Interviewer: The target is ferredoxin from Enterococcaceae: MKCEIIPDRCIACGLCQTIAPEIFDYTDDGLVLFVGEPEATHEFIPESQQDAVIQSAKRCPSHAILYQNS

The starting design is a 93-residue minibinder: SEAELIEEFAEAFKESAELLKELIEKGDEETAKRLIREMAIRFIKRAEELLGAPELVEKFVREITQKDLTVEEMIEILENFARELREYARRNS

The predicted pose of the binder on its target:
Amino acid sequence: MKCEIIPDRCIACGLCQTIAPEIFDYTDDGLVLFVGEPEATHEFIPESQQDAVIQSAKRCPSHAILYQNS
Amino acid sequence: SEAELIEEFAEAFKESAELLKELIEKGDEETAKRLIREMAIRFIKRAEELLGAPELVEKFVREITQKDLTVEEMIEILENFARELREYARRNS
Repeated sequence: MKCEIIPDRCIACGLCQTIAPEIFDYTDDGLVLFVGEPEATHEFIPESQQDAVIQSAKRCPSHAILYQNS
Repeated sequence: SEAELIEEFAEAFKESAELLKELIEKGDEETAKRLIREMAIRFIKRAEELLGAPELVEKFVREITQKDLTVEEMIEILENFARELREYARRNS
């Protein structure tokens, strides 16, 4: 699974980090980023985290989290 | 648009209520309440700059920071605020 984040769409709600804390973190302004890779916009998701990422994407109010199965 | 942004905020608070329900099933209630309260406070601080509804924001902050809230009370506060934001968006669209 490949995940893309779009910080410009993010409303800083924190839902994704709360749902998937091993994958998502946030900036000082609350915008989404990837844990350990704050400059990345794309990340490969390990199998153990795929359900959490899917839930984060589905529940993001501004659709700032996208995923693609591959 | 401002109305679309406010609708997205309302959805976030609705989803926060749903997430709280799920977290209490998986862990202790006090941890779940703390996580959701902290998340909501960080969010409303950011959203205050973007919303034009200071009275709604002040009401929410007062309600969500009350001492000894039950899970049911927290869920109702979050759901009520989501409805108030949607009503505000309708009136200002």

Where do they meet?

Designer: Binder helices 1 and 2 cover the target's I11–G14 loop, the helical residues L15, T18, I19 and R59, strand residue Y26, and P61 and S62 in another loop. Every structure and binding effect here is computed, not measured.

Interviewer: What happens with the binder edits E8→D, A12→M, L19→I and R42→Y?

Designer: The candidate is predicted to bind much more weakly. The original residues touch target P61, C13, T18 and Y26, respectively, but the candidate cannot be placed reliably, so the cause is unclear.

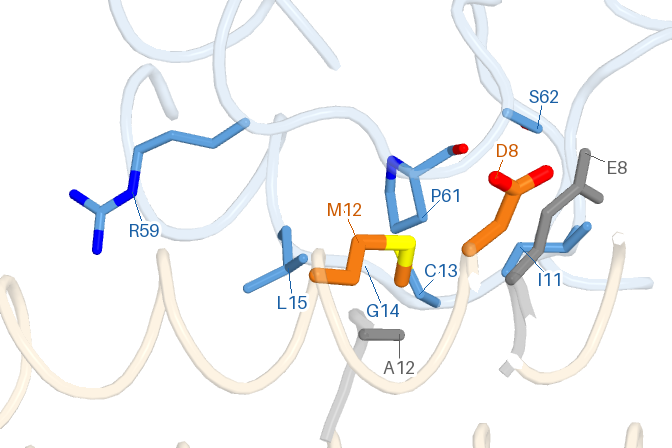
A12→M and E8→D are overlaid on the earlier pose near target I11, C13 and P61, with old side chains gray, new ones orange and target residues blue. The close-ups each come from a single predicted structure, whose polar contacts are dashed; the text follows the consensus of the predictions, so the two can differ.

Interviewer: And L35→K, M39→N, F43→L and I64→V?

Designer: Predicted binding is tighter, making this the baseline. K35 hydrogen-bonds to target Q17 and Y26, where leucine made no lasting contact. N39 trades methionine's nonpolar packing for hydrogen bonds to target T18 and the G14 backbone. L43 still covers target I11 and C13, and position 64 remains off the interface. Pairing those polar groups plausibly helps, though the edits share the result.

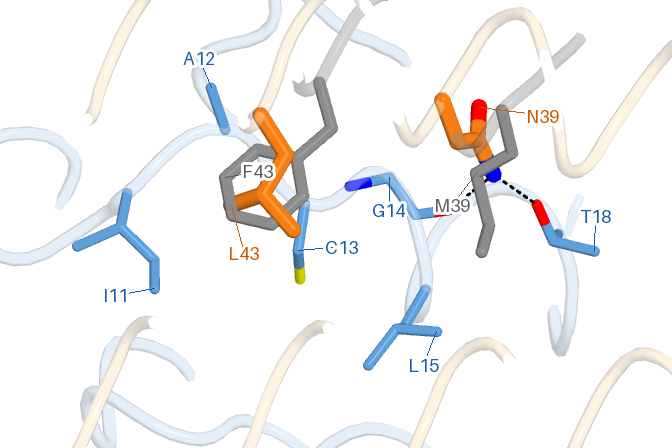
M39→N and F43→L appear with target I11–L15 and T18.

Interviewer: What about K14→D in helix 1?

Designer: It is predicted to bind more tightly and is carried forward. Neither side chain holds a target contact, so the interface doesn't explain the gain.

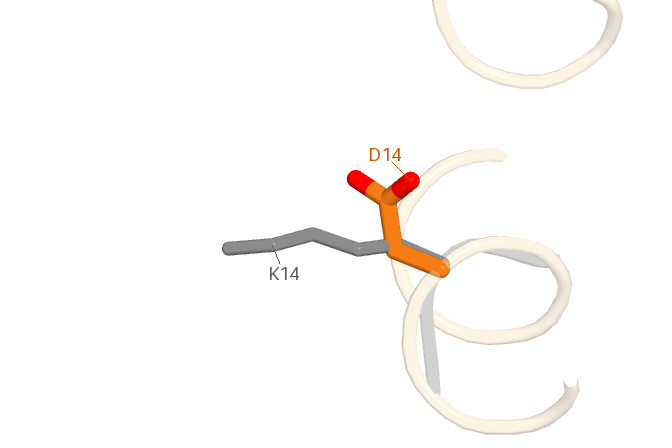
K14→D is shown with no target residue close enough to draw.

Interviewer: L5→N with L43→H?

Designer: Modelled binding becomes much weaker. Position 5 loses its faint touch on target I11. H43 keeps leucine's neighbors and adds a hydrogen bond to the I11 backbone, but polar side chains may be poor cover for this largely nonpolar loop.

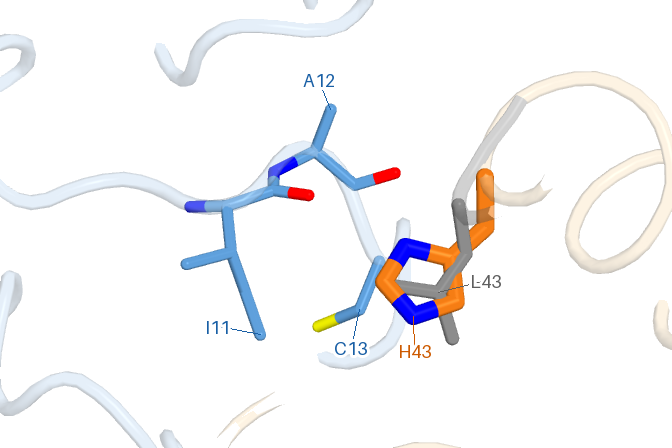
L43→H sits beside target I11, A12 and C13.

Interviewer: K35→S alone?

Designer: This candidate is expected to bind much more weakly. Serine loses the hydrogen bonds to target Q17 and Y26 and the packing against T18. It is probably too short to bridge the gap from helix 2.

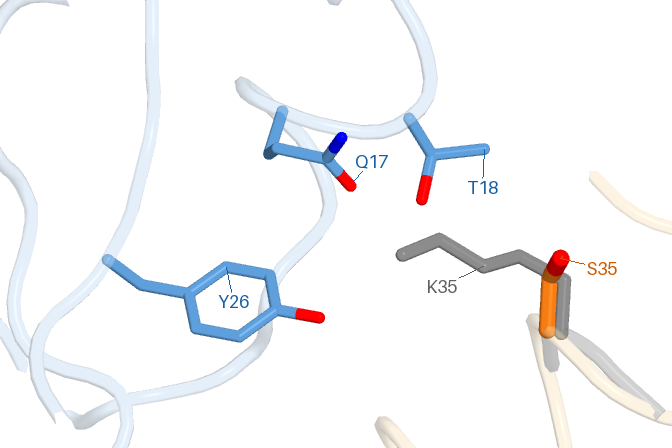
K35→S is shown with target Q17, T18 and Y26.

Interviewer: How does R46→F fare?

Designer: Predicted binding is about the same, so the baseline stays. The ring keeps arginine's contacts with target I11 and A12 and adds L31, suggesting that the positive charge is dispensable here.

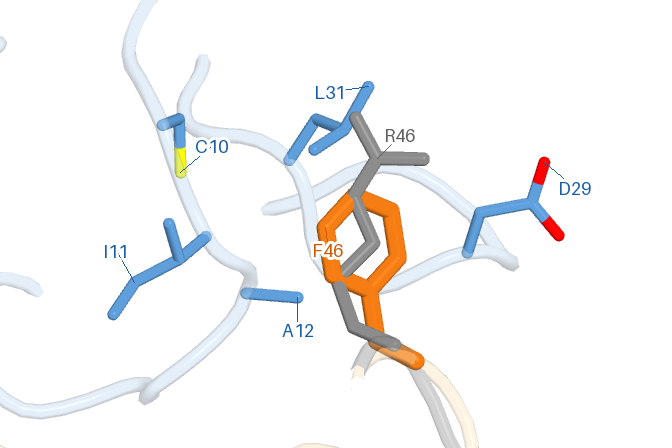
R46→F appears with target I11, A12, D29 and L31.

Interviewer: And E11→F?

Designer: The prediction is essentially unchanged, and E11 stays. Both side chains rest against target P61, which seems to accept either an aromatic ring or glutamate's carbon stem.

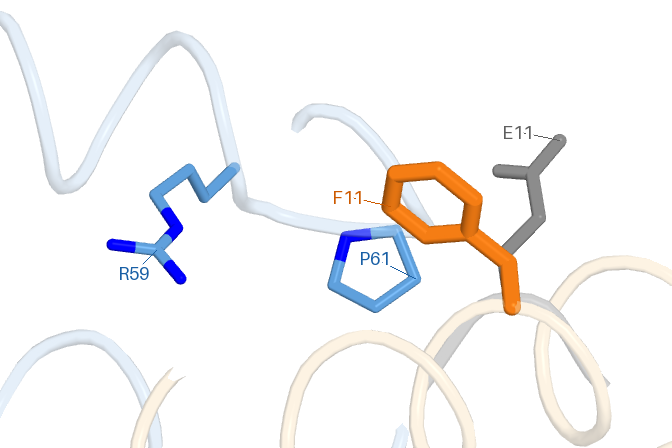
E11→F is drawn beside target R59 and P61.

Interviewer: What about E11→Q, E18→D, L19→Y and N39→Y?

Designer: Together they are predicted to bind much more weakly. Y39 lies against target C13, G14 and L15 without asparagine's hydrogen bonds, and binder K35 loses its own, perhaps through crowding. Y19 leaves target L15 and T18 for R59, Q11 only grazes P61, and position 18 remains marginal. No single edit can be blamed.

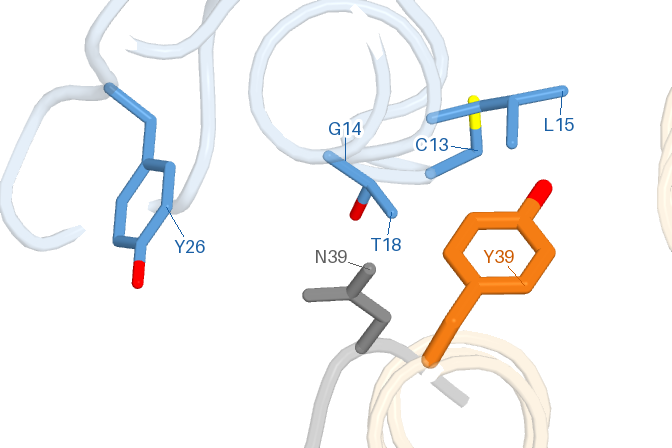
N39→Y appears with target C13, G14, L15, T18 and Y26.

Interviewer: E8→L, E15→Q, K35→H and L43→I?

Designer: The computed result is weaker binding. H35 hydrogen-bonds to target T18 instead of Q17 and Y26, while binder N39 loses its hydrogen bonds. Q15 replaces the salt bridge to target R59 with hydrogen bonding. L8 adds contact with target I11 and I43 keeps leucine's partners, but that apparently cannot offset the polar losses.

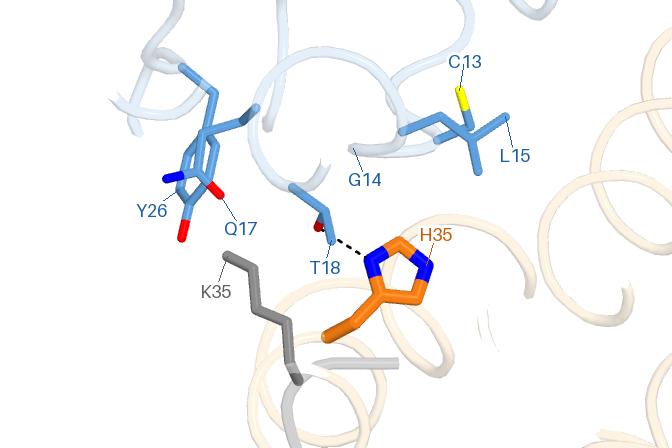
K35→H is shown with target L15, Q17, T18 and Y26.

Interviewer: What do E8→D and E15→Y do?

Designer: The pair is predicted to bind much more weakly. The shorter D8 keeps target P61 but loses S62. Y15 touches target L15, R59 and P61, yet cannot form glutamate's salt bridge. Binder E18 pairs with R59 instead, seemingly without making up the difference.

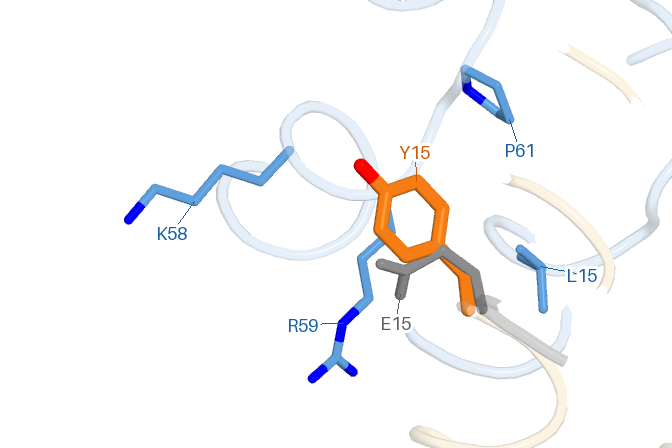
E15→Y appears with target L15, K58, R59 and P61.

Interviewer: L5→H with K35→E?

Designer: Expected binding is far weaker. H5 loses leucine's slight contact with target I11. E35 merely brushes target T18, and lysine's hydrogen bonds are gone. The negative charge may also sit badly near an acidic target.

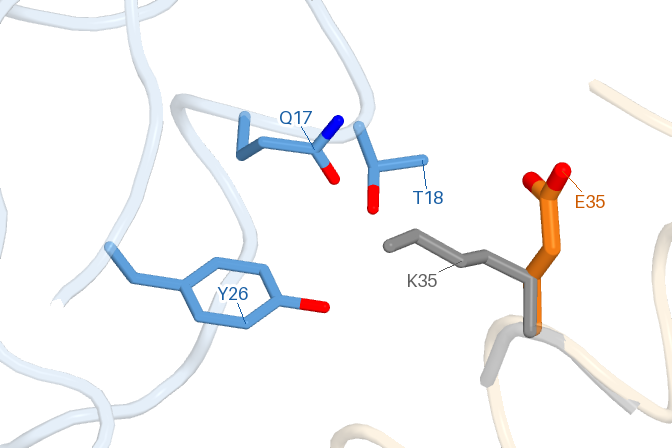
K35→E is drawn with target Q17, T18 and Y26.

Interviewer: How about F9→M and A47→N?

Designer: This candidate is predicted to bind more tightly and becomes the baseline. N47 hydrogen-bonds to the backbone of target I11, where alanine had no stable contact. M9 touches I11 less than phenylalanine did, while binder L5 settles against it and K35 lets go of target Y26. The new bond may drive the gain, but neither edit is isolated.

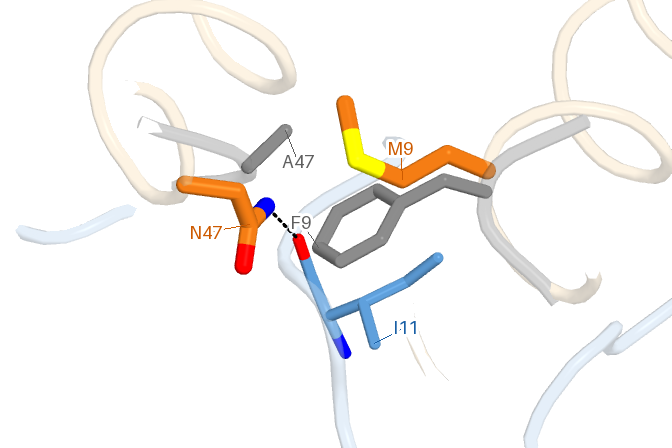
F9→M and A47→N are shown with target I11.

Interviewer: S16→G and E22→M?

Designer: Binding is modelled as weaker. Methionine cannot keep the salt bridge to target R59, and binder R46 loses its contacts with target D29 and L31. Position 16 skims target L15 either way, though glycine could loosen helix 1.

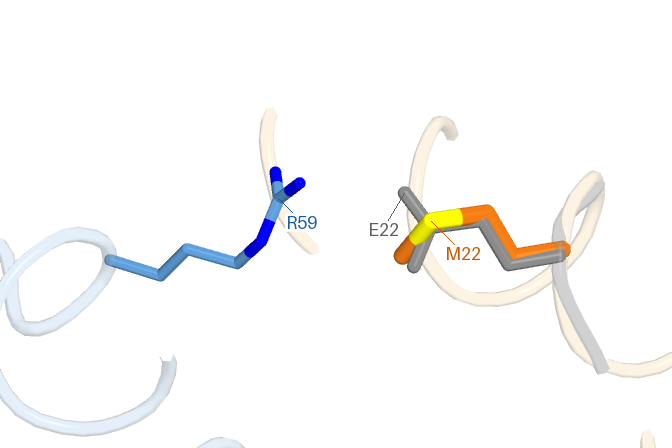
E22→M appears beside target R59.

Interviewer: L43→K?

Designer: It is predicted to bind much more weakly, with no dependable placement on the target. Leucine covers target I11, A12 and C13, and burying a charge there is probably costly.

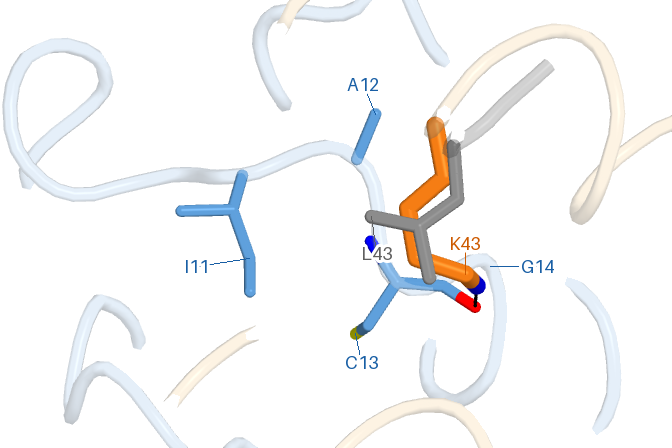
L43→K is shown with target I11, A12, C13 and G14.

Interviewer: What about restoring starting residues with M9→F and N39→M?

Designer: Much weaker binding is predicted. F9 regains contact with target I11 as binder L5 loses it. M39 lies against target G14 and L15 without hydrogen bonds, and binder K35 leaves target Q17 and T18. Tyrosine at 39 also came with disruption at K35, suggesting that N39 supports its neighbor, though both candidates carry other edits.

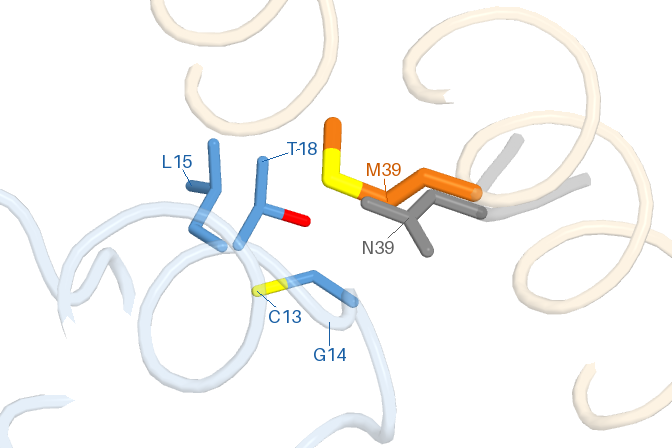
N39→M appears with target C13, G14, L15 and T18.

Interviewer: S16→L with E76→R?

Designer: Computed binding holds about level, and neither edit is kept. L16 meets target L15 more fully than serine does, to no evident benefit. Position 76, in helix 4, stays off the interface.

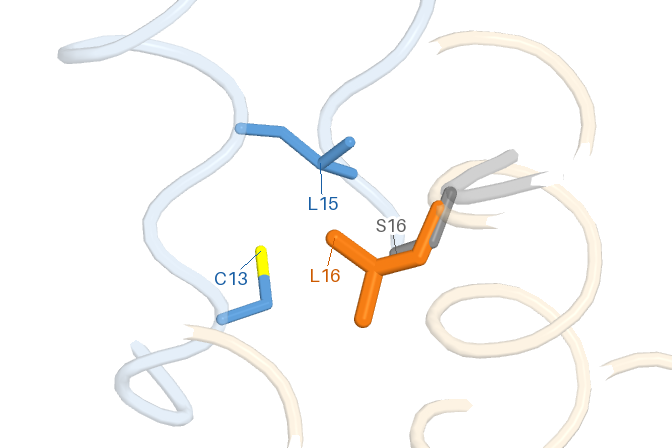
S16→L is drawn beside target C13 and L15.

Interviewer: T31→A?

Designer: No real change is predicted, so the baseline stands. Neither residue engages the target. Binder R46 loses its salt bridge to target D29, which suggests that bridge contributes little.

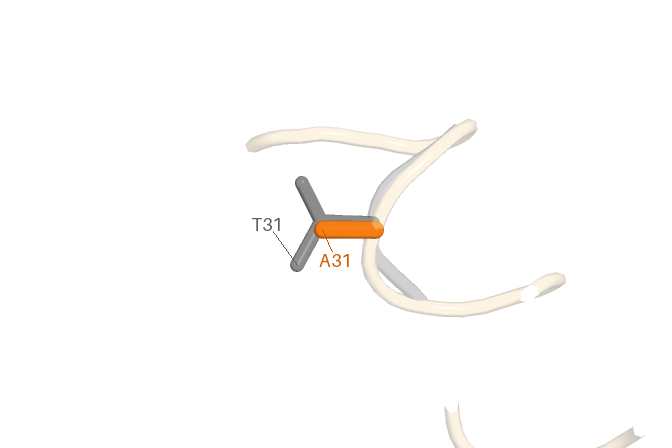
T31→A is shown with no target residue in drawing range.

Interviewer: E18→K and K33→V?

Designer: The candidate is expected to bind about as tightly as the baseline, which stays. Position 18 scarcely reaches target R59 with either charge, and position 33 has no steady partner.

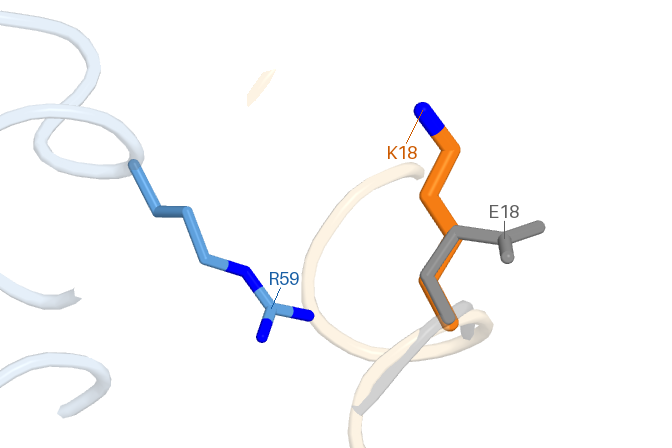
E18→K appears with target R59.

Interviewer: Which design is best overall?

Designer: The one carrying F9→M, K14→D, L35→K, M39→N, F43→L, A47→N and I64→V. It has a confidently modelled interface and is predicted to bind far more tightly than the start.

Its sequence is: SEAELIEEMAEAFDESAELLKELIEKGDEETAKRKIRENAIRLIKRNEELLGAPELVEKFVREVTQKDLTVEEMIEILENFARELREYARRNS

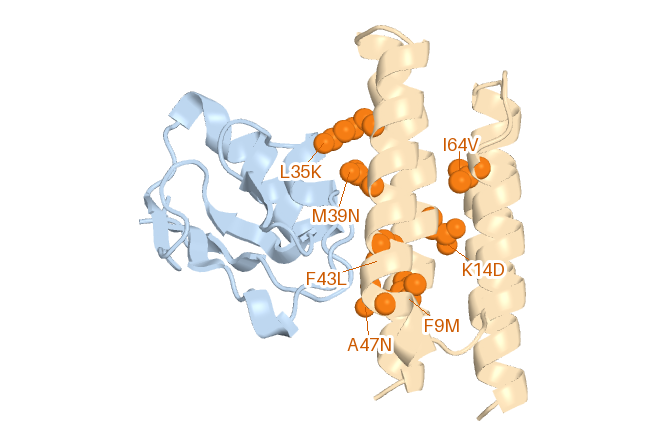
The final complex shows the target in pale blue, the binder in pale orange and side chains that differ from the start as orange spheres.

Interviewer: What does this target want from a binder?

Designer: On helix 2, the predictions favor a long hydrogen-bond donor at 35, lysine reaching target Q17, and a compact amide at 39 for target G14 and T18. They favor leucine at 43 over target I11–C13, and asparagine at 47 for the I11 backbone. R42 meets target Y26.

On helix 1, they favor keeping E15 and E22 paired with target R59, L5 against I11, E8 against P61 and S62, and L19 against T18 and I19. Much of this comes from combined edits, so individual shares are uncertain.

The clearest things to avoid are serine at 35 and lysine at 43. Candidates with an acid at 35, bulk at 39, histidine at 43 or neutral replacements for E15 or E22 also lose predicted affinity, while extra nonpolar contact at 16 or 46 brings no evident gain.